The target was bacterial 2-amino-4-hydroxy-6-hydroxymethyldihydropteridine pyrophosphokinase.

Target sequence: MAEVYLSLGSNLGDREKYLKEAVKRLKSNRNIVLKNLSPIYETKPVGYLEQDNFLNAAILIETDLTPYELLDVTTSIEAELKRERTIKWGPRTIDIDILLYDGFILHDEKLTIPHPHMWERVFVLIPLRDINPSLNKNGLSIDELIQRLIDKQGVWLYKKDWCEEV

Starting minibinder: QYQELFQQFQRIYLTGFDIKKQFPDNPEVQKLYAALRPFFHLLVRRQKAFMTPAGVRKLRRAVRKLSRELRRVERITGFRSGRSGHHRR

This is the structural model for those sequences.
């Protein structure tokens, strides 16, 4: 069994509903065990026009799926939830990103682990810290990484407890 | 070299994964994937050990063996990974 950290994000439609549905579908997979779930956070889009704010969360799972098998599962969930909107493909209804897969390093055109941008995104790091405050990059704690970024990116708690709803 | 061999294994695994998705009930496809999947887990679990000279030799042997098995299964199924460059990367 591998320990895997995932990032969830939604900025279109009923954002909270899409986060909950993504978690429910991950939990329904017999090869996935949900281990932990962060609060939901809200963030402002950077540099773009008038988009809705993102809702973001992090989750920890255990799985015996390979990284590519897991990518197929997360991609399928994204497609299913996008298809439930009838027609117009706007900005992402739901994004499910693989952040870490145990301590593995993988570089490929389809999948890079650790996720190439996770350490620069406070909307990933804050939920991730709630799950595992001991994470670090090259000796810099997750708290230190967040502190270097927080003045440049706005992140607010949206919903603290939602585990009974998934 | 480790990087080149790892990339060769990744291509073999992905092709076998695609074949399994298209031919899930074929016994020879099942046998191929049953060999690929545990080796992928081993390689990922022991990644640093495979970077050593002894690990590289082991990886090279596995890549050669699994490549031959993949080509045999490709012939049996008629699977062609090269037809659409958009789908096999």

All structures here were predicted, and each effect came from comparing computed interfaces rather than from measurement.

## R89A

The first substitution, R89A, shortened the binder's last residue, a loop arginine with no lasting target contact. With it, the binder was predicted to grip about as well as before. The alanine also stayed clear of the target, which probably explains the indifference. The starting design remained the parent sequence.

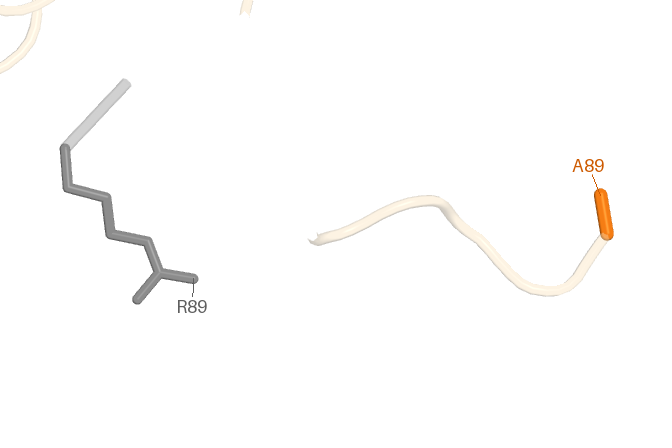
R89A, with the old binder overlaid on the new pose: the old side chain is gray, the new one orange, and target residues, blue in close-ups, are too distant to appear. Throughout, dashed lines are the polar contacts of just the one model drawn; the discussion ignores those that don't recur across predictions.

## R37T+H41Y

On binder helix 2, R37 and H41 both hydrogen-bonded to the backbone of target D64. R37 also formed a salt bridge with target E69, while H41 rested against target T66. Applied to the parent sequence, R37T+H41Y strongly disfavored predicted binding. The binder could no longer be placed reliably. Threonine is short and uncharged, so it probably could not replace arginine's links, though the tyrosine may also have hurt.

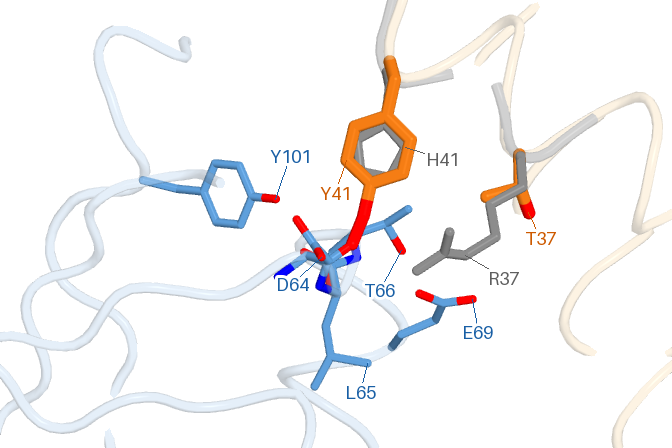
R37T+H41Y beside target D64, L65, T66, E69 and Y101.

## R37Q+R45G

This variant changed binder R37, the partner of target D64 and E69, along with R45, which had no regular partner on the target. In the modelled complex, it bound far less favorably than the parent sequence, and no dependable arrangement emerged. Glutamine cannot form a salt bridge and glycine tends to destabilize helices, so either could have been responsible.

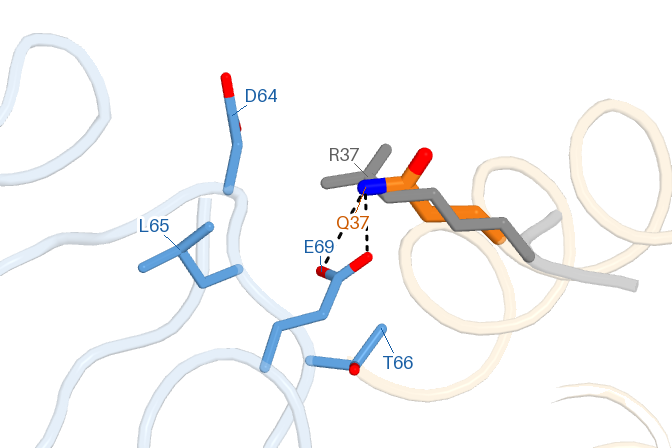
R37Q with target D64, L65, T66 and E69.

## Q47R

Binder Q47, farther along helix 2, only grazed target F104 and I105. Once Q47R was in the sequence, predicted affinity was lower. The arginine brushed target G103 and I105, and binder H41 gained packing against target D64. These small shifts do not explain the decline.

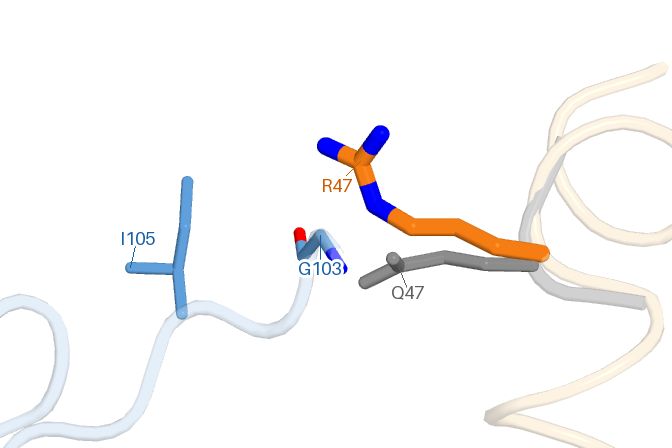
Q47R near target G103 and I105, with the old binder overlaid on the new pose.

## R45I

R45I replaced a helix 2 arginine that made no persistent target contact. The prediction was a much looser binder than the parent sequence, with no trustworthy placement on the target. Lost contacts cannot account for this. Isoleucine, like glycine, removes a positive charge and is less helix-friendly than arginine, so the effect may have been indirect.

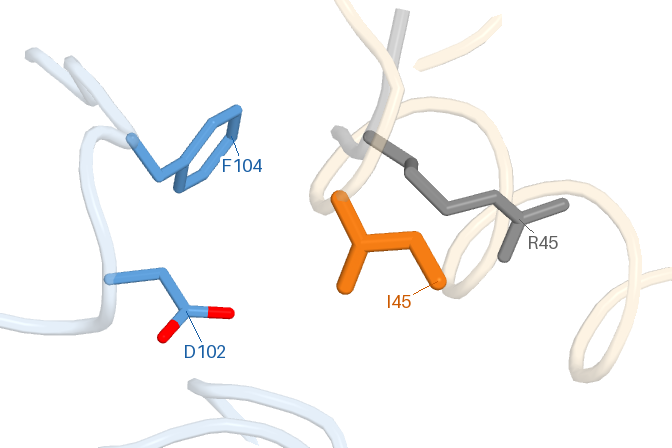
R45I with target D102 and F104.

## Y13F+Q30R

Y13, on binder helix 1, lay against target T66 and Y68 and hydrogen-bonded to T66. Q30, on helix 2, did not engage the target. With Y13F+Q30R, the binder was predicted to grip better, and this variant became the parent sequence.

F13 kept both packing contacts without the hydrogen bond, suggesting that the ring mattered more than its hydroxyl. R30 found no steady partner, though its charge might suit the acidic target surface. Neither substitution was tried alone, so the credit belongs to the pair.

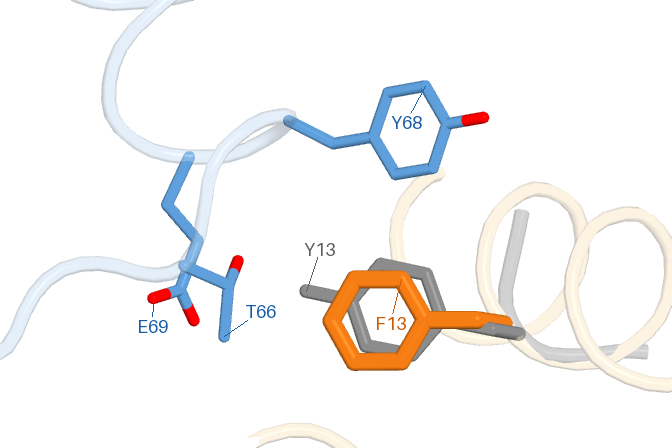
Y13F beside target T66, Y68 and E69.

## K21M

K21, on binder helix 1, formed a salt bridge with target D72. Introducing K21M was computed to disfavor binding heavily, and it left the binder's position uncertain. Methionine has much of lysine's length but no charge, which points to the charge pair as the important feature.

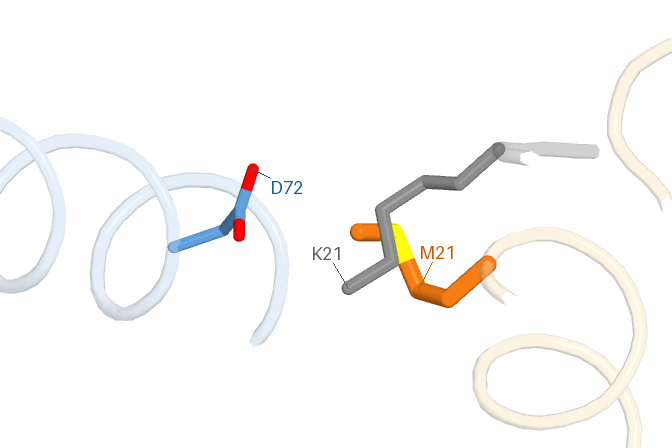
K21M and target D72.

## H41F+R46N

Binder H41 touched target D64 and T66 and hydrogen-bonded to the D64 backbone, whereas binder R46 had no stable contact. In the modelled complex, the H41F+R46N variant bound less favorably than the parent sequence.

F41 met target T66, Y101 and F104, while N46 remained unengaged. Contacts shifted elsewhere too: among other changes, binder D18 gained a salt bridge to target K110, while binder Q10 and V44 lost their packing with target L106 and Y101, respectively. The new contacts may not have repaid the missing hydrogen bond, although R46N could have contributed.

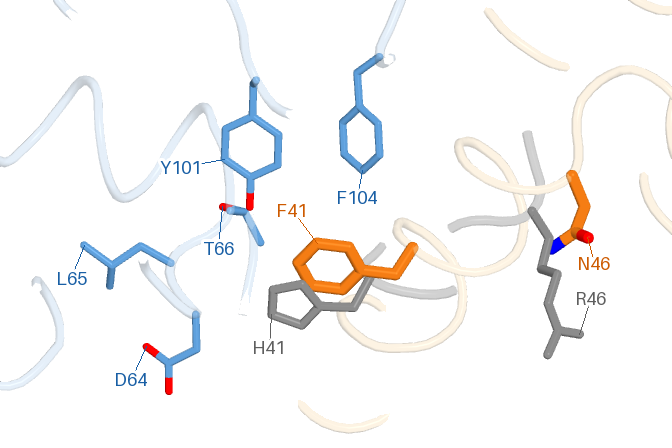
H41F+R46N with target D64, L65, T66, Y101 and F104.

## Y33R+Q47F

Binder Y33 leaned on target E69 and hydrogen-bonded to it. In this parent sequence, binder Q47 lay against target F104 and hydrogen-bonded to the backbone of target I105. With Y33R+Q47F in place, expected affinity was far lower. The complex was too uncertain to read new contacts from. Phenylalanine's side chain cannot make glutamine's hydrogen bond, and arginine may have fitted poorly despite complementing E69 in charge, but the two effects could not be separated.

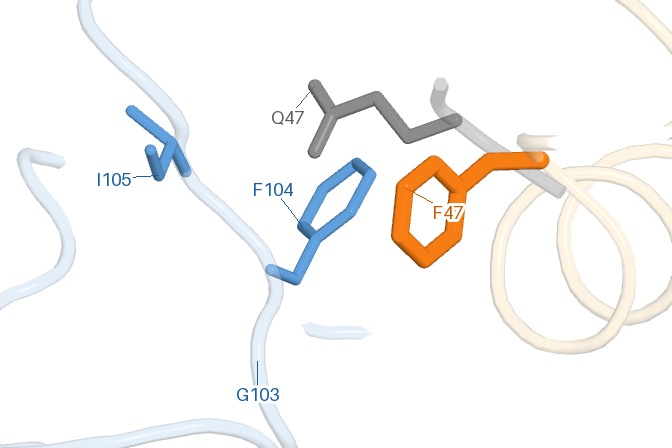
Q47F near target G103, F104 and I105.

## L14M+R37K

Binder L14 sat against target Y68, while R37 linked target D64 and E69. L14M+R37K came out of the prediction as a much looser binder than the parent sequence. M14 kept the Y68 contact and also reached target K110. K37 preserved the E69 salt bridge but lost the hydrogen bond to the D64 backbone. That loss was a plausible cause, though this pair alone could not establish it.

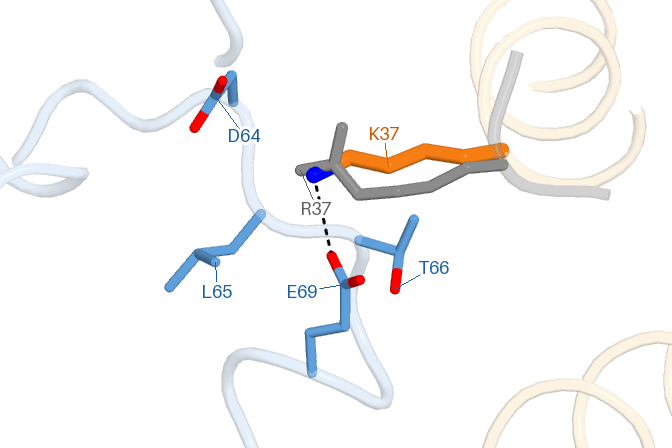
R37K, from L14M+R37K, with target D64, L65, T66 and E69.

## F79Q

F79 lay in a binder loop and had no sustained contact with the target. With F79Q, the modelled grip improved, and the substitution was carried forward. The glutamine made no such contact either, so the interface offers no explanation. A polar residue may simply have suited the loop better.

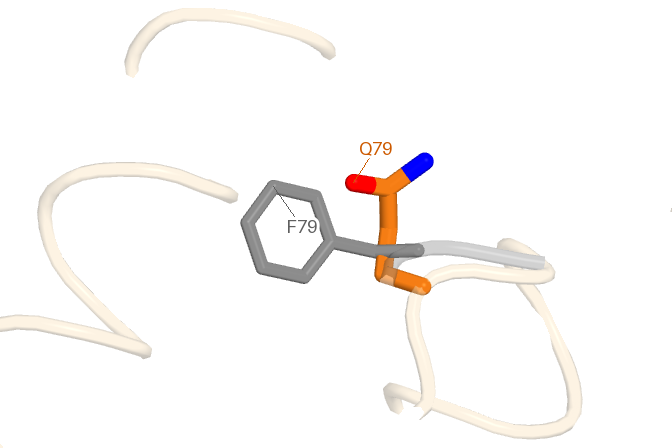
F79Q, with no target residue near enough to draw.

## F6Y

F6, early in binder helix 1, nestled against target F104 and L106. Applied to the parent sequence, F6Y sharply disfavored predicted binding. The tyrosine kept both neighbors, but binder Q47 lost its packing against target I105. A hydroxyl may be costly beside these hydrophobic residues, because it can be stripped of water without gaining a partner.

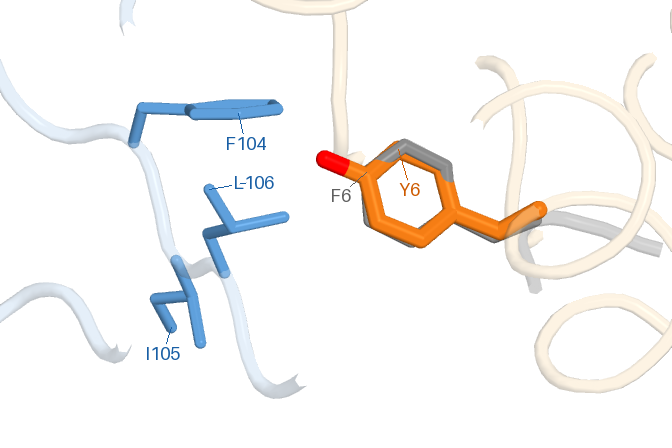
F6Y beside target F104, I105 and L106.

## F6L

F6L exchanged the same ring, still against target F104 and L106, for a smaller nonpolar side chain. In the computed complex, this variant bound more favorably and became the new parent sequence. L6 only skimmed target F104 and I105, so added contact does not explain the gain. Together with F6Y, the result suggests that this position preferred modest bulk and no polar group.

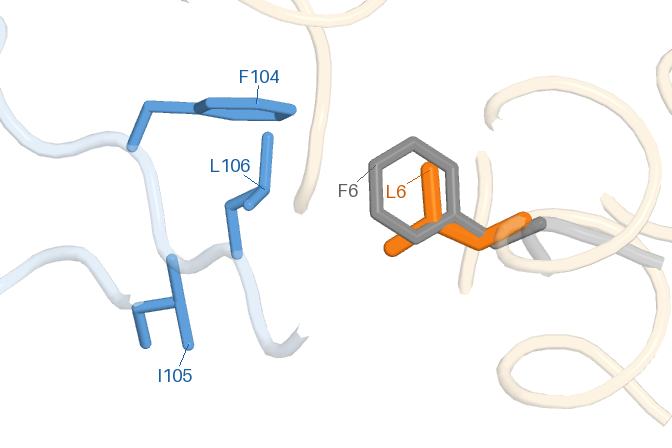
F6L beside target F104, I105 and L106.

## R37K

Here R37K came alone, replacing the binder arginine that joined target E69 and the D64 backbone. Once it was in the sequence, predicted affinity was much lower.

Lysine again kept the salt bridge and lost the backbone hydrogen bond, this time also touching target T66. Elsewhere, binder L6 and D18 gained contacts, while Q10, F40 and H41 lost some. Positive charge was apparently not enough: arginine's broad guanidinium group can serve two partners at once more readily than lysine's single amine.

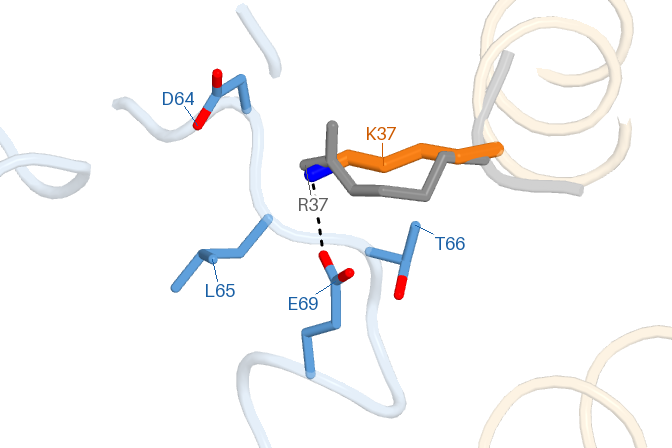
R37K alone, with target D64, L65, T66 and E69.

## Y33N

Binder Y33 offered target E69 both a ring to rest against and a hydrogen bond. The Y33N variant was predicted to be far looser than the parent sequence. N33 made no consistent contact with the target. Asparagine can form hydrogen bonds, but it was probably too short to span the gap.

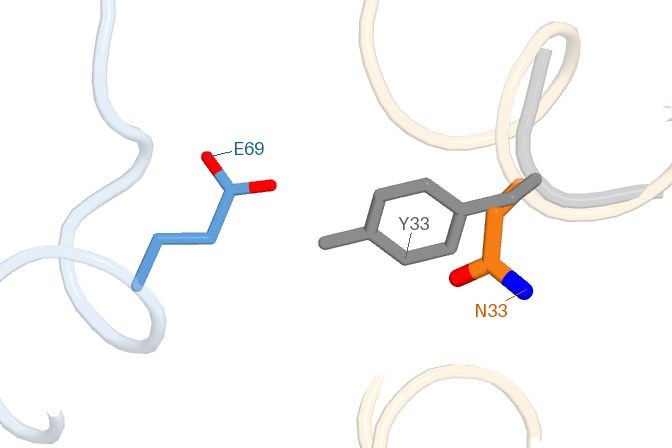
Y33N and target E69.

## R37W

R37W put a bulky aromatic residue where binder R37 had held target D64 and E69. With it, the binder was expected to grip far worse, and no credible bound geometry was found. Tryptophan has a hydrogen-bond donor but lacks arginine's charge and flexibility, so it probably could not reproduce the double link.

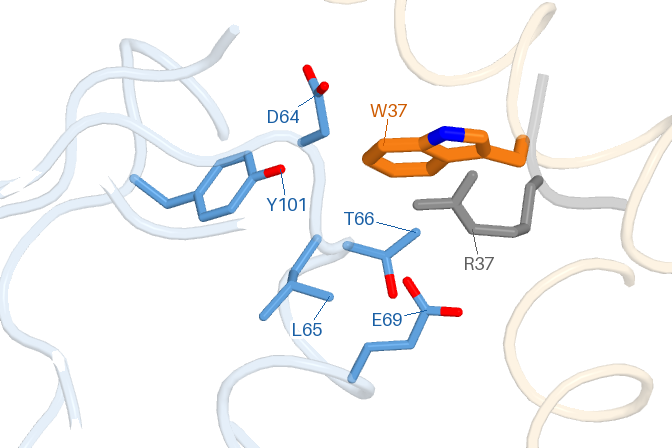
R37W among target D64, L65, T66, E69 and Y101.

## Q10V+V44I

Binder Q10 contacted target Y68 and L106, with hydrogen bonds to Y68 and the backbone of target H107. Binder V44 rested on target Y101 and F104. Added to the parent sequence, Q10V+V44I favored predicted binding, and both substitutions were kept.

V10 retained only the packing against Y68, while I44 held its old neighbors and also reached target P67. Isoleucine's extra carbon may have filled this hydrophobic patch better, and the glutamine's hydrogen bonds may have been dispensable, but neither contribution was isolated.

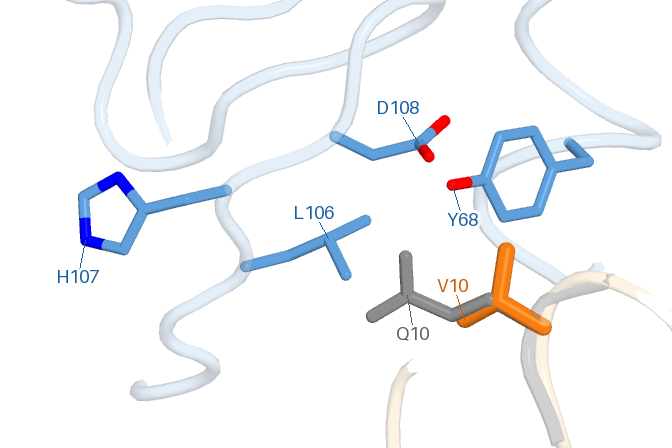
Q10V with target Y68, L106, H107 and D108.

## The final design

The best design carried F6L+Q10V+Y13F+Q30R+V44I+F79Q. It had a confidently modelled interface and was predicted to bind far better than the starting minibinder.

Final sequence: QYQELLQQFVRIFLTGFDIKKQFPDNPEVRKLYAALRPFFHLLIRRQKAFMTPAGVRKLRRAVRKLSRELRRVERITGQRSGRSGHHRR

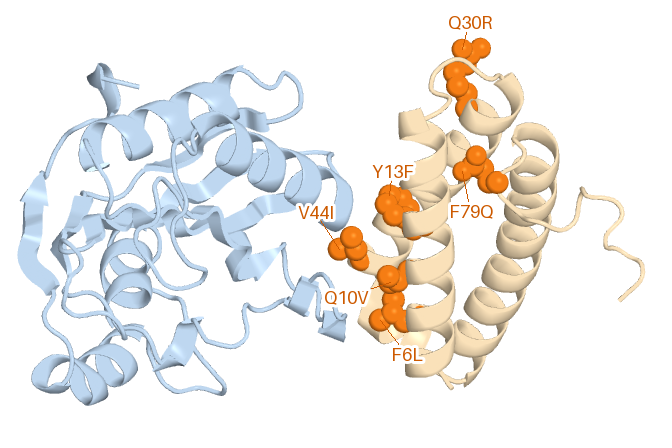
The final complex, with the target pale blue, the binder pale orange and the side chains that differ from the start as orange spheres.

## What this target wants

The predictions favored a nonpolar face spread across two binder helices. On helix 1, V10, F13 and L14 gathered around target Y68, F17 lay against target E69 and D72, and L6 met target L106 in the final model. On helix 2, F40 and I44 together covered target T66, P67, Y68, Y101 and F104. At binder position 6, leucine did better than phenylalanine, and tyrosine did much worse.

They also favored precise polar partners beside that face: binder R37 for target E69 and the D64 backbone, the long reach of binder Y33 for E69, and a positive charge at binder position 21 for target D72. Binder H41 and Q47 added hydrogen bonds to the target backbone at D64 and I105, although H41 was only ever changed in pairs.

On these predictions, the changes to avoid are replacing binder R37, even with lysine, shortening Y33, neutralizing K21, and putting arginine at position 47. Binder residues without target contacts deserve care too, since R45I greatly weakened predicted binding while F79Q improved it.